# Fitting a nanobody to a phage tail assembly chaperone

How do you grip a surface that mixes charged groups with greasy ones? A glutamate that gives up its water needs new hydrogen bonding partners, while a tryptophan or leucine nearby is best covered by something nonpolar. Our site has both kinds of chemistry, spread over helices and loops. It belongs to a Rhodobacterales protein annotated as phage tail assembly chaperone protein, E, or 41 or 14, and our sequence may be one domain of it.

Here is the target: MDLPIEVKLTRPVVVNEQTYDKLAFDEPDLDAQIAYAELEASFPKPKMVKQSDGSELAVHSPITAAKVNRFWLARLSGVSEAVVGKIKDSDLEAVNAAAEAILGFKEGKGEGAGSGNEPPAK

And here is the starting binder, a nanobody of 118 residues: QVQLVESGGGLVQPGGSLRLSCAASGFIFAVWEMIWVRQAPGKGPEWIAYIGASGRTYRDDSTKGRFTISRDNAKNTLYLQMTSLKPEDTALYYCARRGLSDPYKRYRGPGTQVTVSS

Predicted complex (target, then binder):
């Protein structure tokens, strides 16, 4: 996986008179891991949701889910949460895909071989 | 690619104990919330335990304190310690990782079967 992953915004964001027309997502550092652990500890207890139709159980409220999404988008791109919070719906799929690729290592091979490659097999 | 592989299931008598393991690879294990879920034949999934990035844990009341979730971030492994097993605990047990924008759907293992029977 080549880093950083650049995503062009079809709807640029303006914050503090700066225009952001692309974001570059790169791997997290230790400070991000520490900050996330503190953020996660601050959330309310997960909700226990059991569906009779076999759907998956939801553990977090929608507000908590949005805060986690905004947190990681900001930390991986190096821009503030104020910038991330203004990303338009039409750009969210692309930026979330970049963040999930980094945090999930979607293109890593099997046994964690880790020579920095990847192939997106399946 | 995210991989989660469970192990440690099997046939056990009522009152017995098992320790399930979930080996994780292909992602930064320490930053992700993880859960254990079970699914009995003909029933929907039932999540039973949660552990967060901070190490905090919660358990579903249905296990009445008999199950304990833990993680070892150095080994990229999630655990479920099960005690006082009952026939009602018979199910496929799998681990799951939270997705960035979706609930625990996308990243799950194939599961390990636990059968509690005399």
């Amino acid at each position: 996986m080549d880093l950083p992953i650049e995503v062009k915004l079809t709807r640029p964001v303006v914050v503090n008179e700066q225009t952001y027309d692309k974001l570059a997502f790169d791997e997290p550092d230790l400070d991000a891991q520490i900050a996330y652990a503190e953020l996660e500890a601050s959330f309310p207890k997960p909700k226990m949701v059991k569906q009779s139709d076999g759907s998956e159980l939801a553990v977090h409220s929608p507000i908590t889910a949005a805060k986690v999404n905004r947190f990681w988008l900001a930390r991986l791109s190096g821009v503030s949460e104020a910038v991330v919070g203004k990303i338009k719906d039409s750009d969210l799929e692309a930026v979330n895909a970049a963040a999930e690729a980094i945090l999930g290592f979607k293109e890593g091979k099997g046994e964690g071989a880790g020579s920095g490659n990847e192939p997106p097999a399946k | 690619q995210v991989q989660l592989v469970e192990s440690g299931g099997g046939l056990v008598q009522p009152g017995g104990s098992l320790r399930l393991s979930c080996a994780a690879s292909g992602f930064i294990f320490a930053v992700w919330e993880m859960i254990w879920v079970r699914q009995a034949p003909g029933k929907g999934p039932e999540w039973i335990a949660y552990i967060g990035a901070s190490g905090r844990t919660y358990r579903d009341d249905s296990t009445k304190g008999r199950f304990t979730i833990s993680r070892d971030n150095a080994k990229n492994t999630l655990y479920l310690q099960m005690t006082s097993l009952k026939p009602e605990d018979t199910a496929l047990y799998y681990c799951a990782r939270r997705g960035l924008s979706d609930p625990y759907k996308r990243y799950r293992g194939p599961g390990t079967q636990v059968t509690v029977s005399s």

Numbering runs sequentially along each chain, without an antibody numbering scheme. Every structure and every change in binding here is computed, and none is measured. Each trial makes one mutation in the best design so far and is compared with that design.

## CDR2 and CDR3 against the target's helices

We begin with R56W, in the binder's CDR2. The arginine forms a salt bridge with target E40, hydrogen bonds to the backbone of E40 and F43, and lies against both residues and A41.

The predicted effect on binding, judged against the starting design, is a reduction. The variant has no reliable pose, so I can't tell you what the tryptophan touches. Presumably a neutral, rigid ring is a poor substitute for a flexible cation that can donate several hydrogen bonds. We keep the arginine.

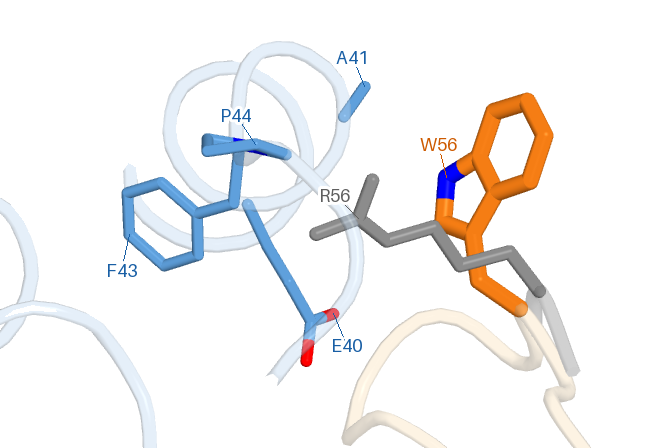
R56W beside target E40, A41, F43 and P44, with the old side chain in gray, the new one in orange and target residues in blue. The close-ups each come from a single predicted structure, whose polar contacts are dashed; only those that persist from model to model count as bonds in the text.

The second trial moves to CDR3 with L100F. This leucine rests against target N69, W72, A99 and E100.

Binding after the mutation is predicted to improve. Phenylalanine keeps those neighbors and also reaches target N96 and L103. The pose shifts, costing binder Y50 its contact with target H60 and binder S101 its hydrogen bond to target E100. The broader ring probably covers this partly hydrophobic patch well enough to outweigh those losses. We carry L100F forward.

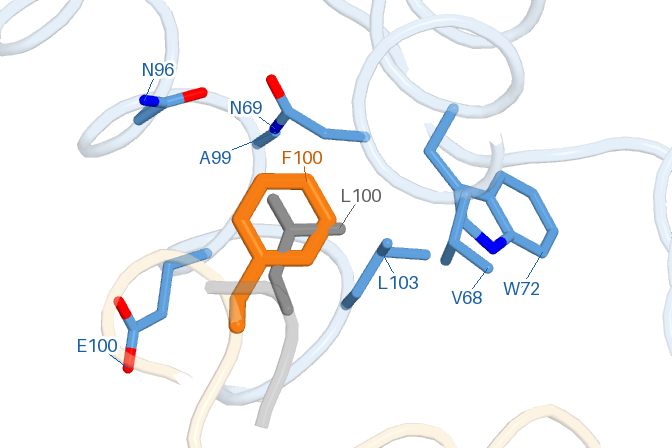
L100F among target N69, W72, N96, A99, E100 and L103.

Next comes R56L. In our updated design the arginine still pairs with target E40, bonds to the backbone of E40 and F43, and touches A41.

The computed verdict is an impaired binder. Leucine touches only target A41, and binder E33 stops packing against target Y36 and E40. A hydrocarbon side chain offers neither charge nor hydrogen bonds, which suggests that the arginine's polar tip is what matters. R56 stays.

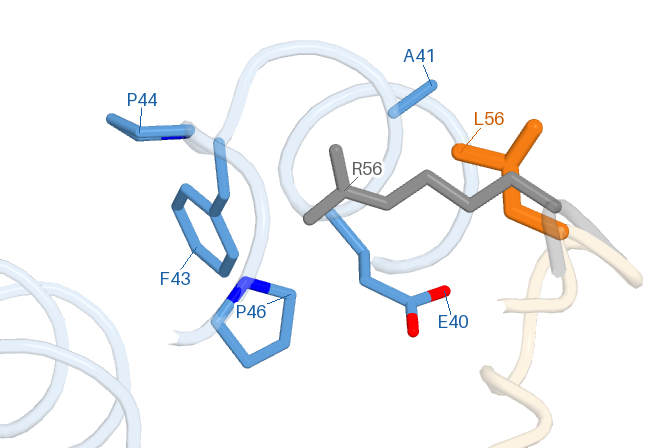
R56L with target E40, A41, F43, P44 and P46.

Close by in the same loop we have S54G. The serine sits against target A37 and A41 and hydrogen bonds to E40 through both its backbone and its hydroxyl.

Against the best design so far, predicted binding is judged worse. Glycine retains only the backbone bond. Binder R56 also loses its salt bridge and packing with target E40, although binder R106 gains a hydrogen bond to target S55. My reading is that the serine both binds the glutamate and helps position the arginine. We keep it.

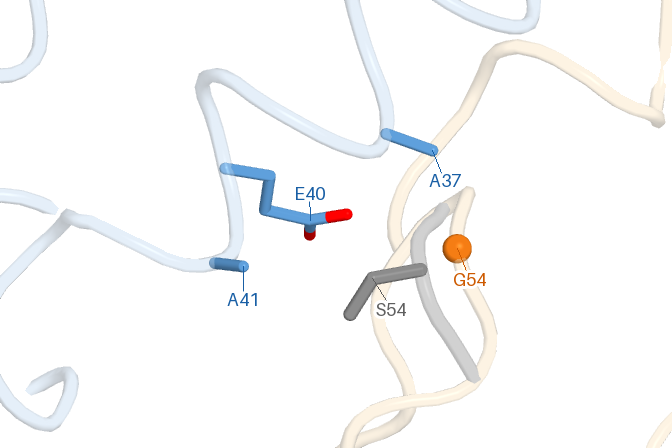
S54G next to target A37, E40 and A41.

Now consider R97N, at the start of CDR3, where the arginine only grazes target G104.

Modelled binding under this mutation is roughly preserved. The pose shifts, bringing the asparagine and binder W32 and F100 against target F105, and binder A53 against target E40. Meanwhile, hydrogen bonds from binder G26 and W32 to the target backbone disappear. The gains and losses seem to cancel, and the mutation is left behind.

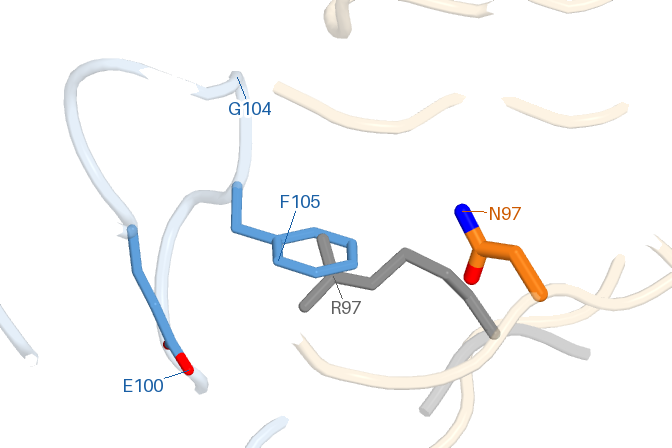
R97N near target E100, G104 and F105.

## Around the target's E40

Trial six is Y50R. This CDR2 tyrosine hydrogen bonds to target E40 and leans on P46.

Predicted affinity after the mutation is sharply reduced, and no dependable pose emerges. You might expect an arginine to suit a nearby glutamate, but charge alone is apparently not enough. The tyrosine's advantage may be geometric, with a rigid ring that meets the proline while holding a hydroxyl in place. Y50 remains.

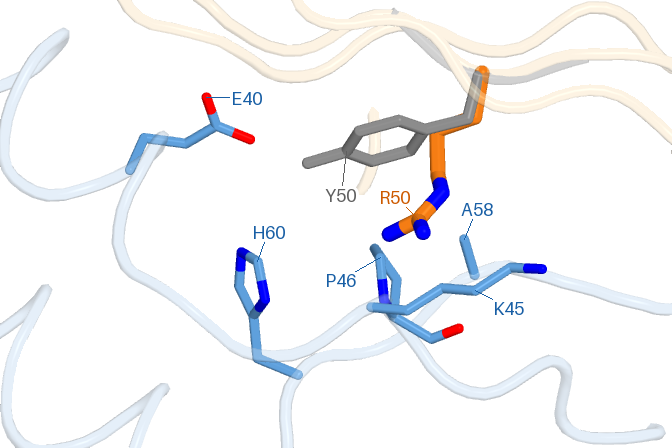
Y50R laid onto the earlier design's pose, with target E40, K45, P46, A58 and H60.

With R56Y, we again replace the arginine that pairs with target E40 and bonds to the backbone of E40 and F43.

The effect on predicted binding is a large reduction, with no trustworthy pose to inspect. Tyrosine can donate a hydrogen bond, but like tryptophan and leucine it has no positive charge and lacks arginine's array of donors. That shared deficit plausibly explains why all three fall short, so we stay with arginine.

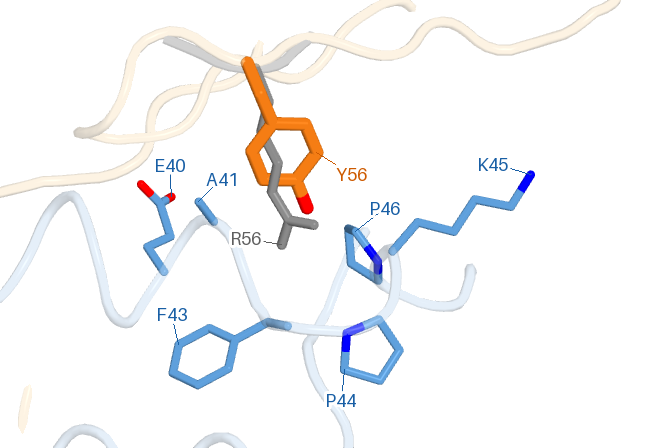
R56Y alongside target E40, A41, F43, P44, K45 and P46.

E33R reverses a charge in CDR1. The binder's glutamate hydrogen bonds to target Y36 and presses against Y36 and E40, which puts two negative charges close together.

Binding after the reversal is, by prediction, much weaker, and the variant cannot be placed with confidence. Any relief from repulsion seems to be outweighed, perhaps because the longer arginine crowds the site. Without a pose, that remains a guess. We retain E33.

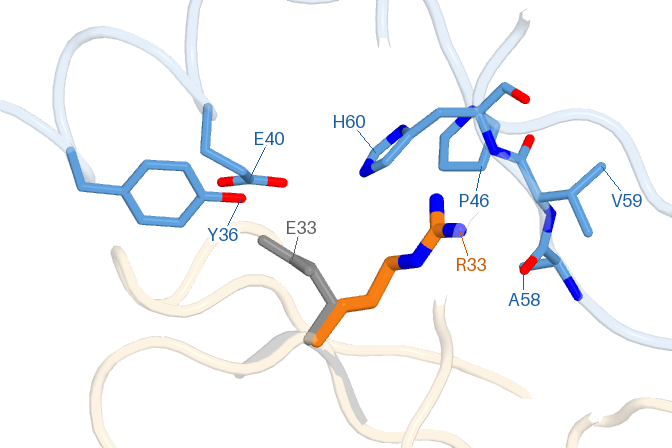
E33R superimposed on the earlier design's pose, with target Y36, E40, P46 and H60.

Then there is S54R, which replaces the small serine lying against target A37 and A41 and hydrogen bonding to E40.

The predicted verdict is a severely impaired binder, again without a credible pose. A residue whose own backbone bonds to the target helix probably has little room for a long side chain. Taken with the glycine result, this suggests a need for something small that still has a hydroxyl. Serine stays.

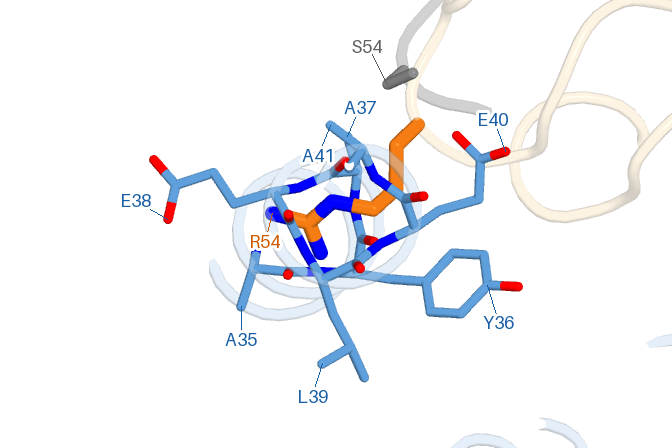
S54R laid onto the earlier design's pose, beside target residues A35 through A41.

## The CDR3 flanks and the aromatic contacts

Trial ten is R98S. This CDR3 arginine makes only glancing contact with target Y36, H60 and V68.

Compared with the best design so far, its computed binding is judged better. The serine itself makes no consistent contact with the target, but binder S101 now hydrogen bonds to target E100 through both backbone and side chain. The benefit may therefore be indirect, with the loop settling better once a bulky, poorly paired charge is gone. R98S joins L100F.

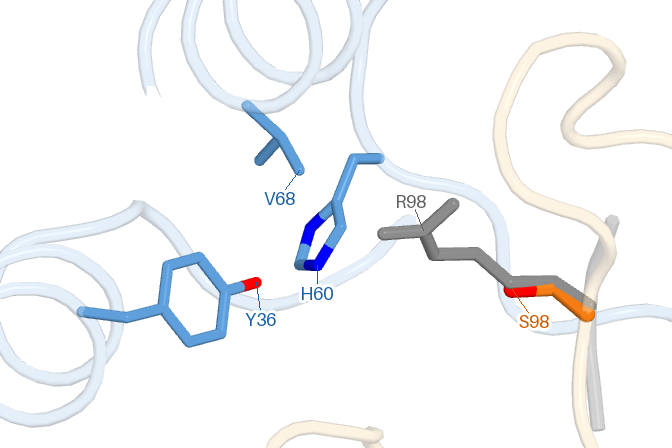
R98S with target Y36, H60 and V68.

Farther along CDR3 is R106Q. The arginine hydrogen bonds to the backbone of target E56 and rests on L57.

Binding under this mutation is predicted to be about the same. Glutamine makes both interactions, so the charge appears dispensable. Elsewhere, binder W47 and A53 gain contact with target E56 and E40 respectively, while binder E33 loses its hydrogen bond to target Y36 and its packing against Y36 and E40. With no clear gain, we keep R106.

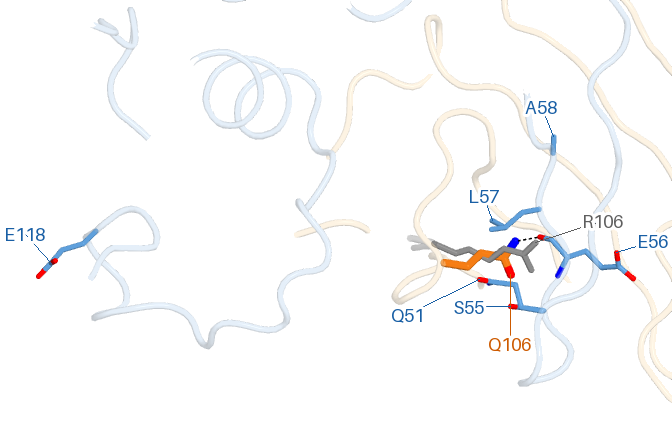
R106Q near target Q51, S55, E56, L57 and A58.

Y50N returns us to the tyrosine that hydrogen bonds to target E40 and lies against P46.

Expected affinity after the mutation is reduced. Asparagine merely brushes target A58, and binder E33 loses its hold on target Y36. New contacts appear elsewhere, including binder V2 against target F105, but evidently do not compensate. Asparagine is probably too short, and like arginine it lacks the ring and hydroxyl that seem to fit here. We keep the tyrosine.

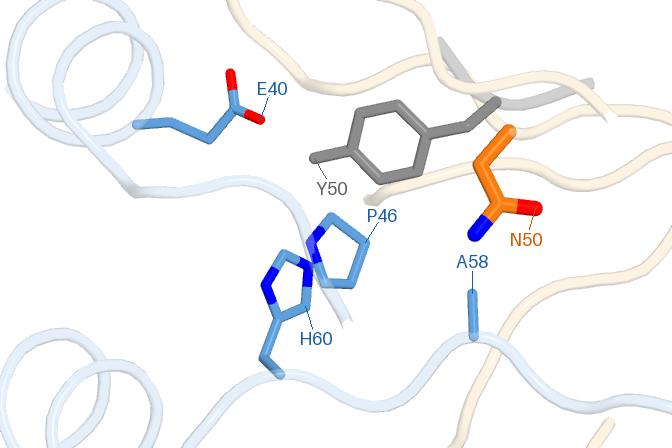
Y50N with target E40, P46, A58 and H60.

Over in CDR1, W32F exchanges one aromatic residue for a smaller one. The tryptophan lies against target L103 and hydrogen bonds to its backbone.

The predicted effect on binding is an improvement. Phenylalanine keeps the packing against L103 and gives up the hydrogen bond, so the contacts don't explain the gain. They do suggest that this particular bond is expendable. We carry W32F forward with R98S and L100F.

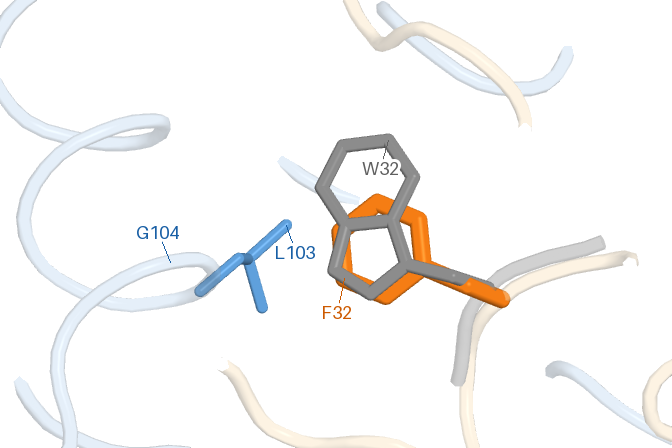
W32F beside target L103 and G104.

## The target's long loop and its helical patches

Now take Y104R. In the best design so far, this CDR3 tyrosine sits against Q51 and A58, in a long loop of the target.

Binding after the mutation is modelled as weaker. The pose shifts, and arginine lies against target L57 instead. Binder P45 and W47 pick up contacts with that loop, but binder V37 and Y50 lose theirs with target L57 and V59, and binder E33 loses a hydrogen bond to target H60. The tyrosine may help keep the loop aligned with the nanobody, and we retain it.

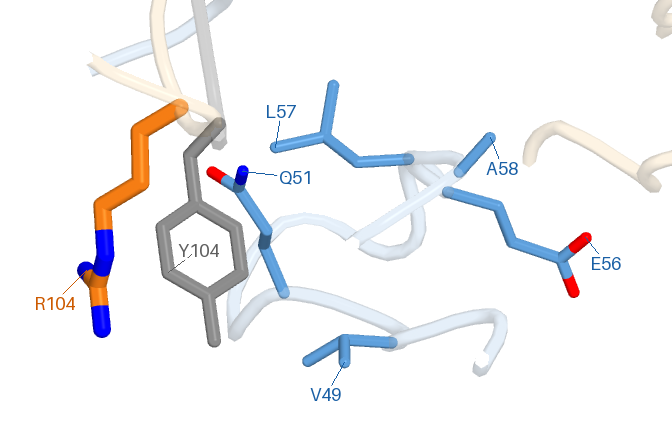
Y104R among target V49, Q51, E56, L57 and A58.

S54F puts an aromatic ring in place of the serine that touches target A37 and A41 and hydrogen bonds to E40.

The computed verdict is a greatly impaired binder, with no pose we can rely on. Phenylalanine and arginine differ in chemistry but share bulk, and both fare far worse than the serine, so crowding is the likely cause. S54 is kept.

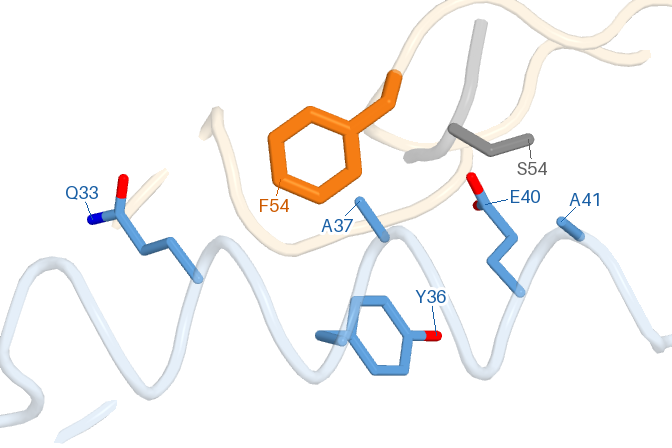
S54F with target Q33, Y36, A37, E40 and A41.

F100G removes the binder ring that spans target N69, W72, N96, A99, E100 and L103.

Set against the best design so far, its predicted binding is judged worse. Glycine has no lasting contact with the target, and the pose shifts. Binder Y50 and S98 gain contacts with target A58, while binder V37, Y50 and R56 lose packing against target L57, V59 and F43 respectively. Since phenylalanine outperforms both leucine and glycine, covering this patch appears to matter. F100 stays.

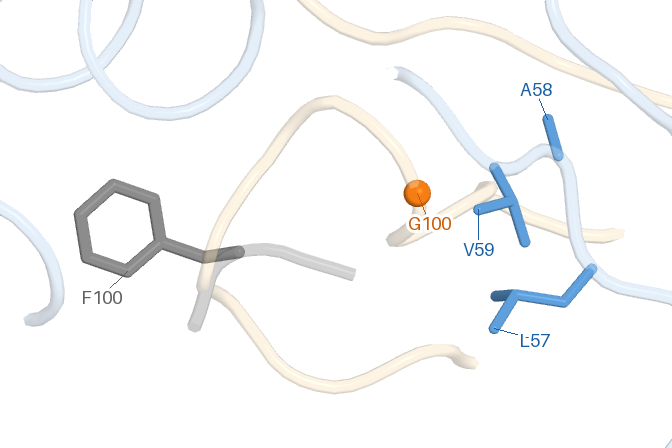
F100G with the old binder laid onto the new pose, showing target L57, A58 and V59.

## The whole interface

The best design overall carries W32F, R98S and L100F. It is predicted to bind far better than the starting nanobody, with moderate confidence in the modelled interface.

Here is its sequence: QVQLVESGGGLVQPGGSLRLSCAASGFIFAVFEMIWVRQAPGKGPEWIAYIGASGRTYRDDSTKGRFTISRDNAKNTLYLQMTSLKPEDTALYYCARSGFSDPYKRYRGPGTQVTVSS

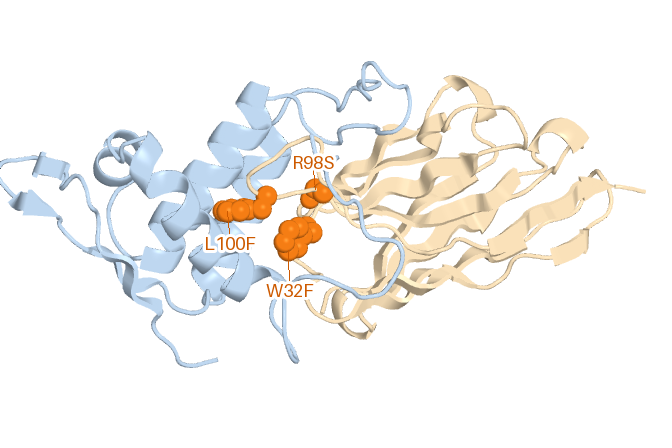
The whole final complex, with the target in pale blue, the binder in pale orange and the side chains changed by W32F, R98S and L100F as orange spheres.

So what does this target want from a binder? Around its E40, the predictions favor a precise polar arrangement: a tyrosine at binder position 50, a small serine at 54, and an arginine at 56 that engages both the charge and the target backbone. They also prefer glutamate to arginine at binder position 33, despite the neighboring negative charge.

Elsewhere they favor aromatic packing, with binder F100 over the target patch containing W72 and L103, binder F32 against target L103, and binder Y104 against the target's long loop. At binder position 98 a small serine is preferred to arginine, while positions 97 and 106 tolerate the neutral amides tried.

On this evidence, avoid bulk or glycine at 54, uncharged replacements at 56, and loss of the rings at 50, 100 and 104. And be wary of adding arginine just because a target glutamate is near: at binder positions 33, 50 and 54, it sharply weakens predicted binding.